A tryptophan on a strand of the target, with a methionine next to it, is the most distinctive residue of this binding site. The target is a bacterial protein, Immunity MXAN-0049 protein domain-containing protein, and the binder is a 63-residue minibinder that meets it with two helices and their connecting loop.

Target sequence: MVIYEPIPAEHYECVNAIHSEEYEVFREFDGSPRAATWKPIAVRRVRADKRQGFKPSDFPSLGFGPLVMRRTAVDALRDILEANGEVLPLSTDDGVELYVLNARVIDALDEANSTLRRIPGTDRIMWIKKPAFFASAIEGVDLFRLPHRGSSTYVSERFVERVKAAGLRGLDFNEVWSG

Starting binder: MTRSELLNILFVDLLEEYKSKYKKKTKSSYKFMYAYLRMEFKYDRKDIIKVAEENGIDIEDFE

This is the structural model for those sequences.
């Protein structure tokens, strides 16, 4: 079984929340249902930096873990997305339909075999340089996040193949673990 | 350790994460770093901007 980490492709658009406090909402995503009280978060599509292009991305990056999707990506991947989380609308000022995935959280990290950075003076994970997973925890799972607040969205080989088969643009995939 | 020393450590570690993951820093990553330091650790904007400048990061990249 092979697990990948999606990363934004060069020269494709990214996305920012307009109000900084709304990043806390994204960080607190844990897969629990939010749709009943959800108010779309205002976002704006941006260049990755001043030297990057601005090609339309099916997955414009927030600059961290939660996956953001254009309508095209949602339509192509709906079965995987809805099996592994909740698709929530974002608000844009230019009519582009964007969504964020409130992905399921699985406590699947094999810490003993992972390379980790912890917050100094605590046992809290800051970020994961090289993850290892308990294969039994993620068997048959196509998409998940870890419990720590800065977690990437990890995806299966099946997810990668579906993205490629649908011709979706804006993501590259790094293989991060095989078990 | 002081809160200022901790801020510097946290900032440098977050930069290392983004460099290793995205091959370069992005405005979206800086926005997240800012929000994380403000909300999780309760640092003031001026202190975060100061450590960013000390690490050669343009204030416009946080905006």
């Amino acid at each position: 079984m092979v697990i990948y980490e999606p990363i934004p492709a060069e020269h494709y658009e990214c996305v920012n929340a307009i109000h900084s406090e709304e990043y806390e909402v994204f960080r607190e995503f844990d897969g629990s249902p939010r749709a009943a009280t959800w108010k779309p978060i205002a976002v704006r599509r941006v260049r990755a930096d001043k030297r990057q292009g601005f090609k339309p991305s099916d997955f414009p990056s927030l600059g961290f873990g939660p996956l953001v999707m254009r309508r095209t990506a949602v339509d192509a991947l709906r079965d995987i997305l809805e099996a592994n989380g909740e698709v929530l609308p974002l608000s844009t000022d230019d009519g582009v339909e964007l969504y964020v995935l409130n992905a399921r959280v699985i406590d699947a990290l094999d810490e003993a075999n992972s390379t980790l950075r912890r917050i100094p003076g605590t046992d809290r994970i800051m970020w994961i340089k090289k993850p290892a997973f308990f294969a039994s925890a993620i068997e048959g799972v196509d998409l998940f996040r870890l419990p720590h607040r800065g977690s990437s969205t990890y995806v299966s080989e099946r997810f990668v193949e579906r993205v490629k088969a649908a011709g979706l643009r804006g993501l590259d995939f790094n293989e991060v673990w095989s078990g | 350790m002081t809160r200022s020393e901790l801020l510097n450590i946290l900032f440098v570690d977050l930069l290392e994460e983004y460099k290793s993951k995205y091959k370069k820093k992005t405005k979206s990553s800086y926005k997240f770093m800012y929000a994380y330091l403000r909300m999780e650790f309760k640092y003031d904007r001026k202190d975060i901007i100061k450590v960013a400048e000390e690490n050669g990061i343009d204030i416009e990249d946080f905006e």

Binder helix 1 lies across the target's Met126 and Trp127, while helix 2 runs past its Asn16, Tyr23 and Arg27. All structures and binding effects here are computed predictions, not experimental measurements. Each trial makes its swaps in the baseline, meaning the best design so far.

## Trial 1: Positions 22 and 28

With Y22R+S28R, computed binding goes down. In the baseline, binder Tyr22 rests on target Ile7 and Pro8, and binder Ser28 hydrogen-bonds to target Asn16 and the Val15 backbone. Arginine may be too long for the serine's place, but the variant cannot be placed reliably, so its contacts are unknown.

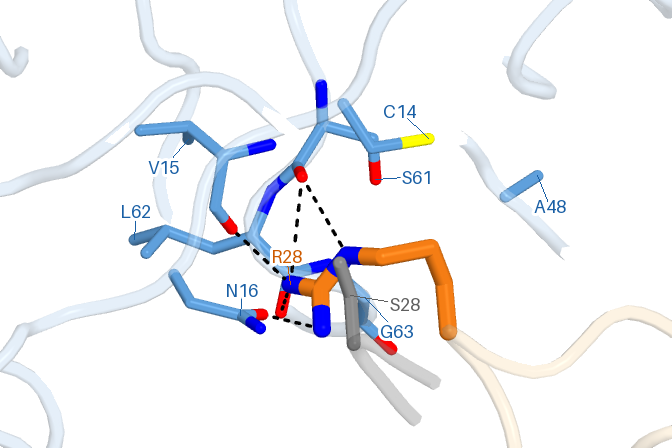
S28R near target Val15, Asn16 and Leu62, with the old side chain gray, the new one orange and target residues blue. Here and below, any dashes link polar atoms that lie close in one sampled model; the text counts only contacts that most of the models share.

## Trial 2: Positions 10 and 17

L10F+E17D sends computed binding sharply down. Beforehand, binder Leu10 lies against target Met126, and binder Glu17 against target Trp127. A bulky ring and a shorter acid could each fit this nonpolar surface poorly, though the variant's pose is too uncertain to tell.

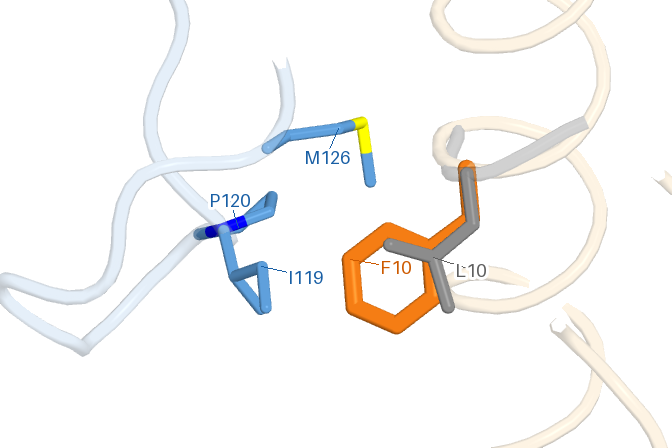
L10F beside target Ile119, Pro120 and Met126, with the variant laid onto the earlier pose.

## Trial 3: Positions 32 and 41

F32Y+F41Y leaves computed binding about level. The binder takes a different pose, in which its residue 32 trades target Arg27 and Phe64 for Gly63. Its residue 41 leaves target Ile119 for Met126 and Arg149, hydrogen-bonding to the Met126 backbone. The starting design remains the baseline.

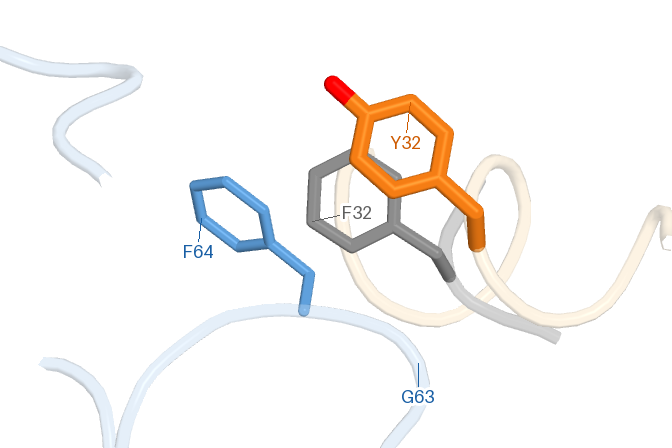
F32Y near target Gly63 and Phe64, with the old binder laid onto the new pose.

## Trial 4: Positions 24 and 32

With K24R+F32Y, computed binding goes up substantially. Binder Lys24 only grazes target Glu10, whereas Arg24 forms a salt bridge with it. Binder Tyr32 keeps the ring's contacts with target Arg27 and Phe64, reaches Tyr23 and hydrogen-bonds to Arg27. Arginine's reach and tyrosine's hydroxyl may both help, but neither is tested alone. Both swaps enter the baseline.

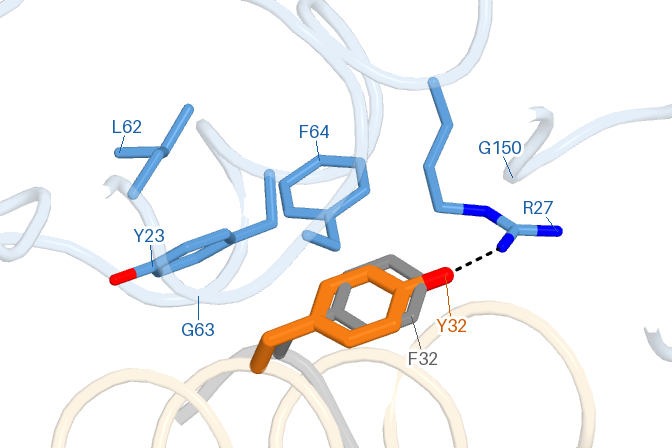
F32Y among target Tyr23, Arg27 and Phe64.

## Trial 5: Positions 31 and 40

K31R+E40D brings computed binding down. Binder Arg31 keeps lysine's packing against target Asn16 and Tyr23 and adds a hydrogen bond to the Ala17 backbone. Binder Glu40 pairs with target Arg27, Arg124 and Arg149, but the shorter Asp40 misses Arg27. That loss, with others at binder Asp13 and Ala35, may outweigh the new bond.

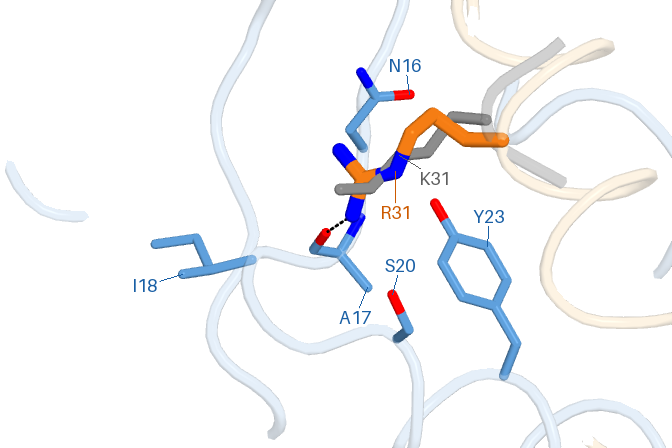
K31R beside target Asn16, Ala17 and Tyr23.

## Trial 6: Positions 21 and 32

After K21H+Y32S, computed binding hardly moves. Binder His21 hydrogen-bonds to target Glu5 in place of lysine's salt bridge. Binder Ser32 still touches target Tyr23 and Phe64, and bonds to Arg27 through its own backbone. Salt bridges to target Glu10 and Arg27 also disappear, so the contacts do not readily explain the steady result. Neither swap is kept.

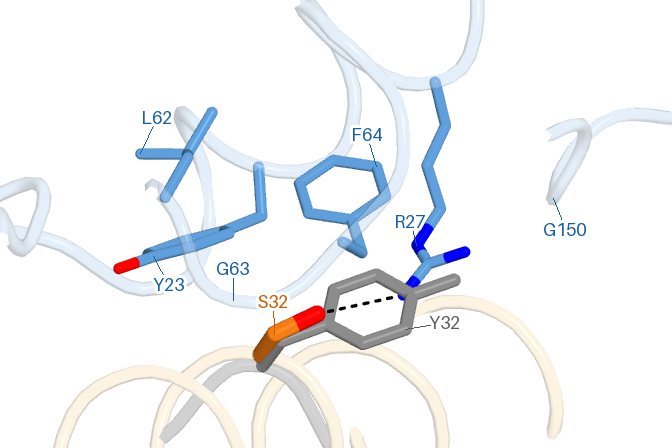
Y32S among target Tyr23, Arg27 and Phe64.

## Trial 7: Positions 17 and 31

E17M+K31R moves computed binding up. Binder Met17 lies against target Trp127 as the glutamate does, but offers the ring an uncharged, nonpolar partner. Binder Arg31 retains lysine's packing and adds hydrogen bonds to target Ser20 and the backbone of Ala17 and Ile18. Binder Tyr18 also engages target Gly63. The credit cannot be divided, and both swaps join the baseline.

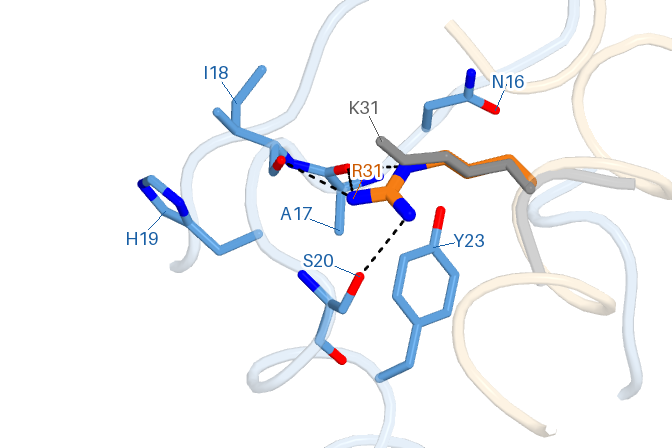
K31R alongside target Ala17, Ile18, Ser20 and Tyr23.

## Trial 8: Positions 21 and 39

With K21Y+M39Y, computed binding goes down. Binder Tyr21 spreads over target Trp127, Ile128 and Lys129 and bonds to the backbone there, but gives up lysine's salt bridge to Glu5. Binder Tyr39 keeps methionine's packing and hydrogen-bonds to target Ser20, which loses its bond to binder Arg31. The added contacts may be worth less than those they displace.

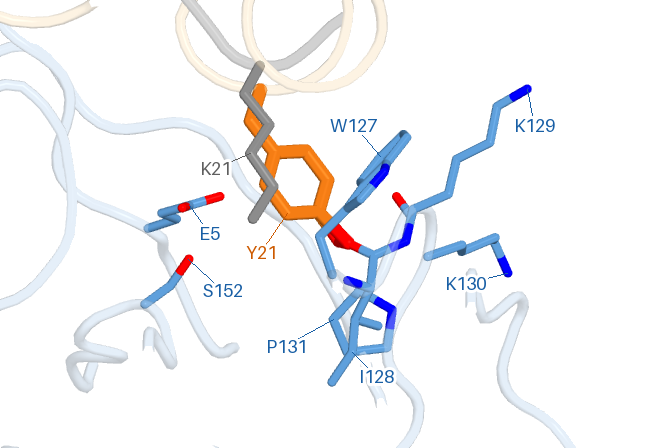
K21Y near target Glu5, Trp127, Ile128 and Lys129.

## Trial 9: Positions 14 and 36

L14S+Y36F drives computed binding far down. Binder Leu14 covers target Met126, which the small, polar Ser14 scarcely reaches. The pose shifts, binder residue 36 moves from target Arg27 to Met126, and binder Asp13 lets go of target Trp127. Lost nonpolar packing is a plausible cause, though the missing tyrosine hydroxyl may matter too.

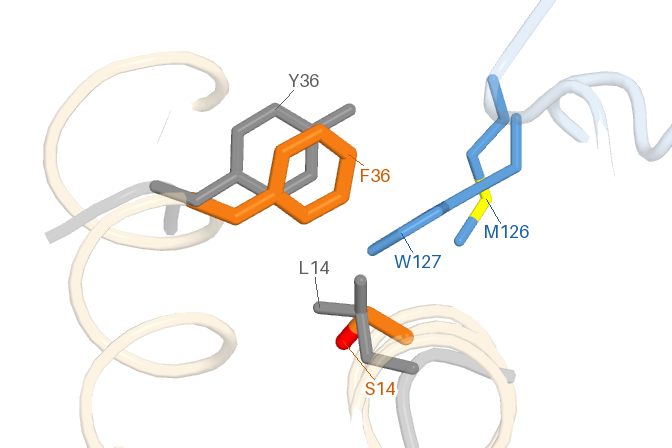
L14S+Y36F near target Met126 and Trp127, with the old binder laid onto the new pose.

## Trial 10: Positions 4 and 24

Under S4E+R24D, computed binding goes down steeply. Binder residue 4 has no lasting target contact in either form. Binder Asp24 loses arginine's salt bridge to target Glu10 and only brushes Gln52. That bridge also vanishes in trial 6 without a net cost, so the trouble may be the added negative charge near Glu10.

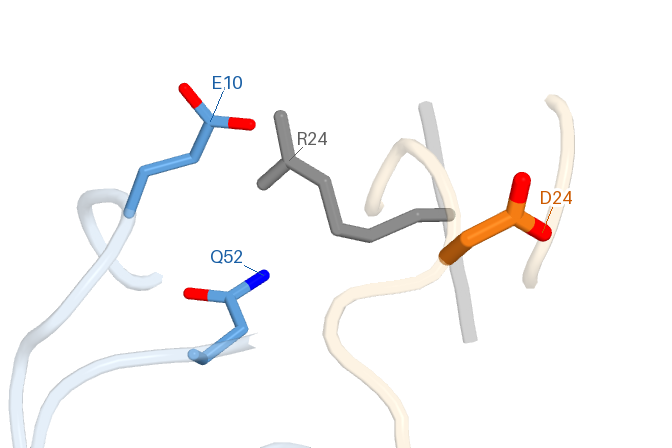
R24D with target Glu10 and Gln52.

## Trial 11: Positions 6 and 22

L6K+Y22L makes little difference to computed binding. Binder Lys6 largely gives up leucine's contact with target Pro120, which binder Leu10 now picks up. Binder Leu22 sits on target Ile7 and Pro8 just as tyrosine does, suggesting that this nonpolar patch does not require a ring. The baseline stays as it is.

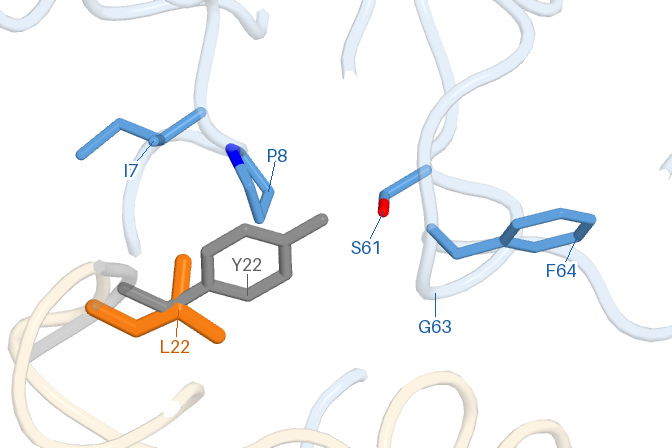
Y22L beside target Ile7 and Pro8.

## Trial 12: Positions 21 and 40

K21Y+E40D takes computed binding a long way down. Binder Tyr21 again replaces the salt bridge to target Glu5 with packing. Binder Asp40 holds target Arg27 and Arg124 but this time misses Arg149, and binder Tyr32 and Tyr36 lose interactions with Arg27. Aspartate seems too short to span the arginine cluster, although either swap could contribute.

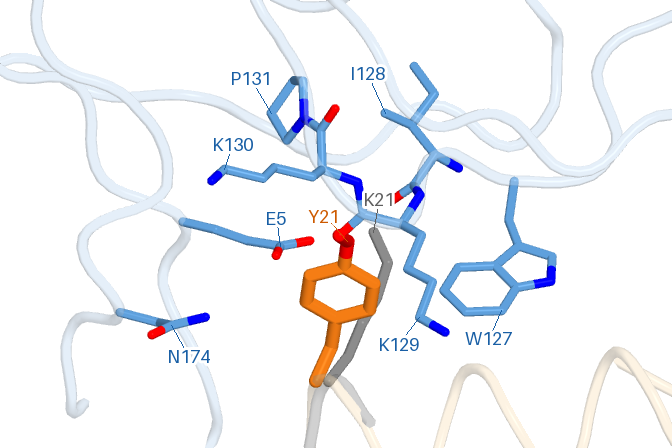
K21Y among target Glu5, Trp127 and Lys129.

## Trial 13: Positions 32 and 60

With Y32N+E60Q, computed binding goes down. Binder Asn32 keeps tyrosine's contacts with target Tyr23 and Phe64 and the hydrogen bond to Arg27, but leans on Gly63 instead of Arg27. Binder residue 60 makes no stable contact before or after. Since serine at 32 is tolerated in trial 6, loss of the ring is not a clear explanation.

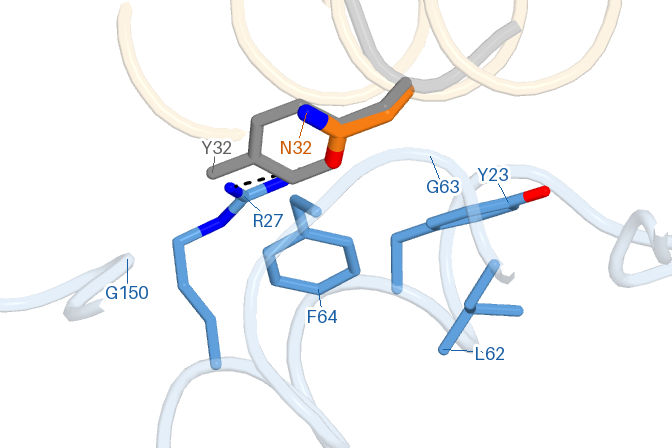
Y32N among target Tyr23, Arg27, Gly63 and Phe64.

## Trial 14: Positions 27 and 41

K27R+F41I holds computed binding roughly steady. Like lysine, binder Arg27 touches target Val46 and makes a backbone-to-backbone hydrogen bond with Ala48, a bond that needs no particular side chain. Binder Ile41 loses most of phenylalanine's contact with target Ile119, while binder Leu10 gains contact there and perhaps compensates. Neither swap is carried forward.

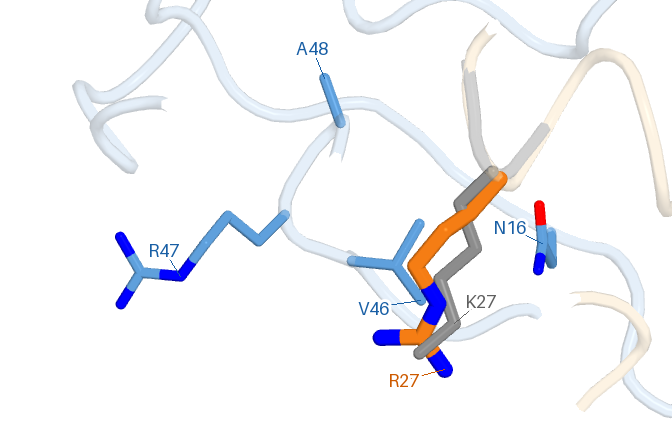
K27R beside target Val46, Arg47 and Ala48.

## Trial 15: Positions 31 and 41

R31H+F41L pushes computed binding down by a wide margin. Binder His31 still rests on target Asn16 and Tyr23 but lacks arginine's hydrogen bonds to Ala17, Ile18 and Ser20. Binder Leu41 pulls back from target Ile119. A similar retreat is tolerated in trial 14, which makes residue 31 the likelier cause without proving it.

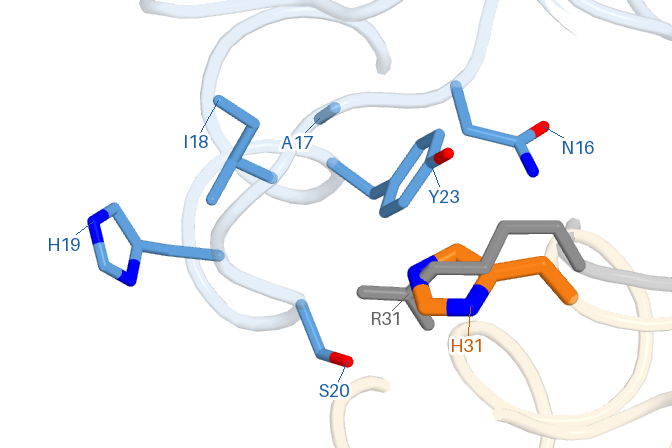
R31H near target Asn16, Ala17, Ile18, Ser20 and Tyr23.

## Trial 16: Positions 28 and 35

After S28L+A35L, computed binding is down sharply. Binder Leu28 touches target Cys14, Ser61 and Leu62, but has no hydroxyl to repeat serine's bonds to Val15, Asn16 and Ser61. Binder Leu35 keeps target Tyr23 and loses Ser20, and binder Arg31 loses its bonds to target Ile18 and Ser20. The larger side chains probably keep helix 2 from seating closely.

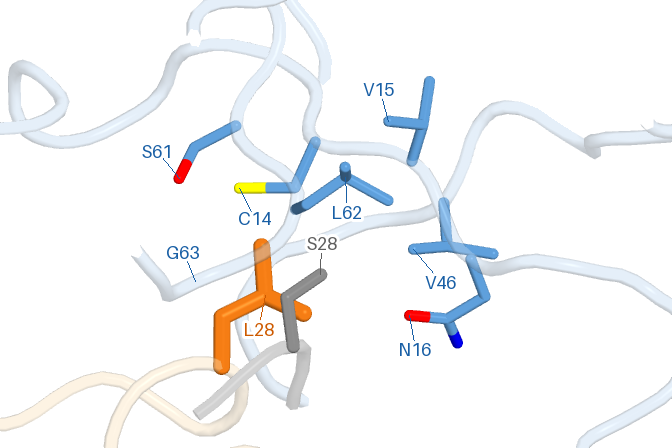
S28L among target Cys14, Val15, Asn16, Ser61 and Leu62.

## Trial 17: Positions 18 and 35

Y18F+A35L sends computed binding down. Lacking the hydroxyl, binder Phe18 loses the hydrogen bond to the backbone of target Gly63. Binder Leu35 keeps alanine's partners, target Ser20 and Tyr23, but binder Ser28, Arg31 and Tyr32 all shed interactions. Both the missing bond and crowding along helix 2 could be responsible.

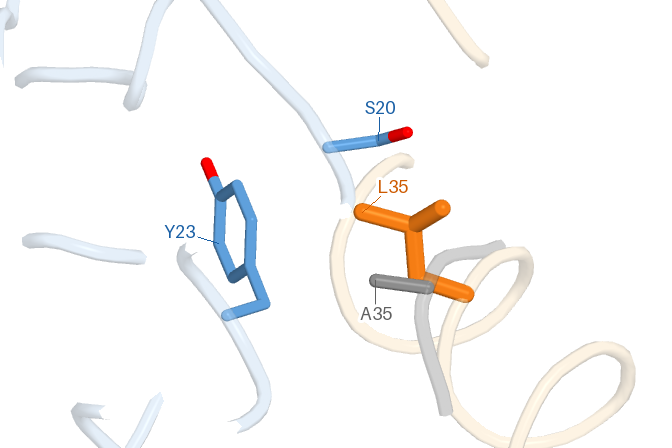
A35L beside target Ser20 and Tyr23.

## Trial 18: Positions 40 and 41

With E40R+F41M, computed binding goes far down. Binder Met41 preserves phenylalanine's contact with target Ile119. Binder Arg40, however, forfeits glutamate's salt bridges to the arginine cluster and puts a positive charge beside target Arg124. Turning attraction into repulsion is the likeliest reason, and binder Asp13 also comes away from target Trp127.

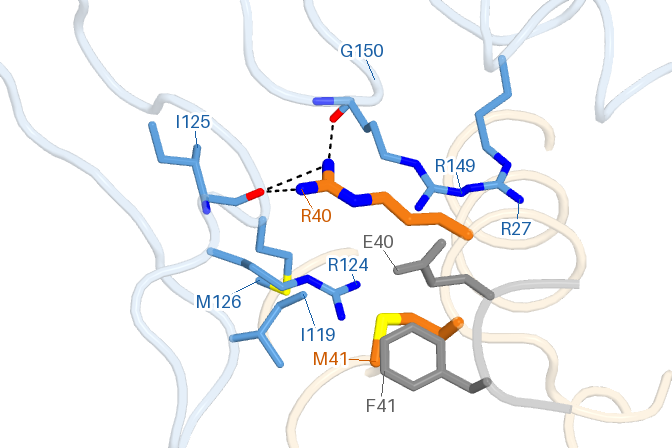
E40R+F41M near target Arg27, Ile119, Arg124 and Arg149.

## What the target wants

The best design overall is the baseline from trial 7. It carries E17M+K24R+K31R+F32Y, its computed binding is far above that of the start, and its interface is predicted with confidence.

Final binder: MTRSELLNILFVDLLEMYKSKYKRKTKSSYRYMYAYLRMEFKYDRKDIIKVAEENGIDIEDFE

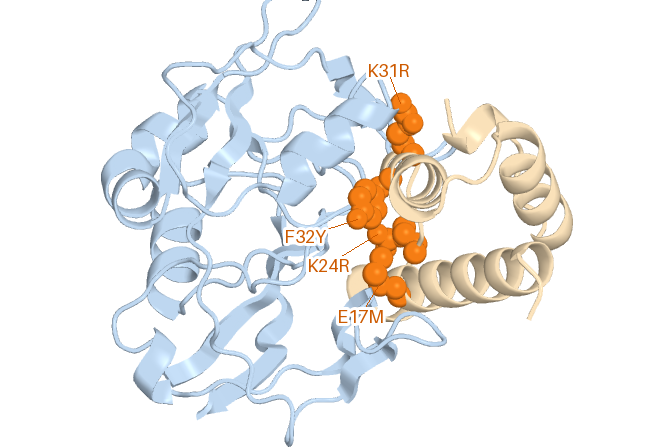
The whole final complex, with the target pale blue, the binder pale orange and the side chains that differ from the start as orange spheres.

Because the swaps come in pairs, preferences at single positions are inferences. On binder helix 1, the predictions favor nonpolar side chains, with Leu10 and Leu14 over target Met126 and Met17 over target Trp127. Around this patch, binder Asp13 and Glu16 pair with target Arg117, and binder Tyr18 bonds to target Gly63. Binder Lys21 and the loop's Arg24 supply positive charges for target Glu5 and Glu10.

On binder helix 2, the predictions favor a small hydrogen-bonding residue at 28, a small residue at 35, and arginine at 31 to reach target Ala17, Ile18 and Ser20. Binder Tyr32 suits the space among target Tyr23, Arg27 and Phe64, and binder Glu40 has the charge and length for target Arg27, Arg124 and Arg149.

Binder positions 6, 22, 27 and 41 appear to allow some variation. The predictions argue against an acid at 24, a positive or shortened side chain at 40, added bulk at 10, 28 or 35, a small polar residue at 14, tyrosine at 21 and histidine at 31.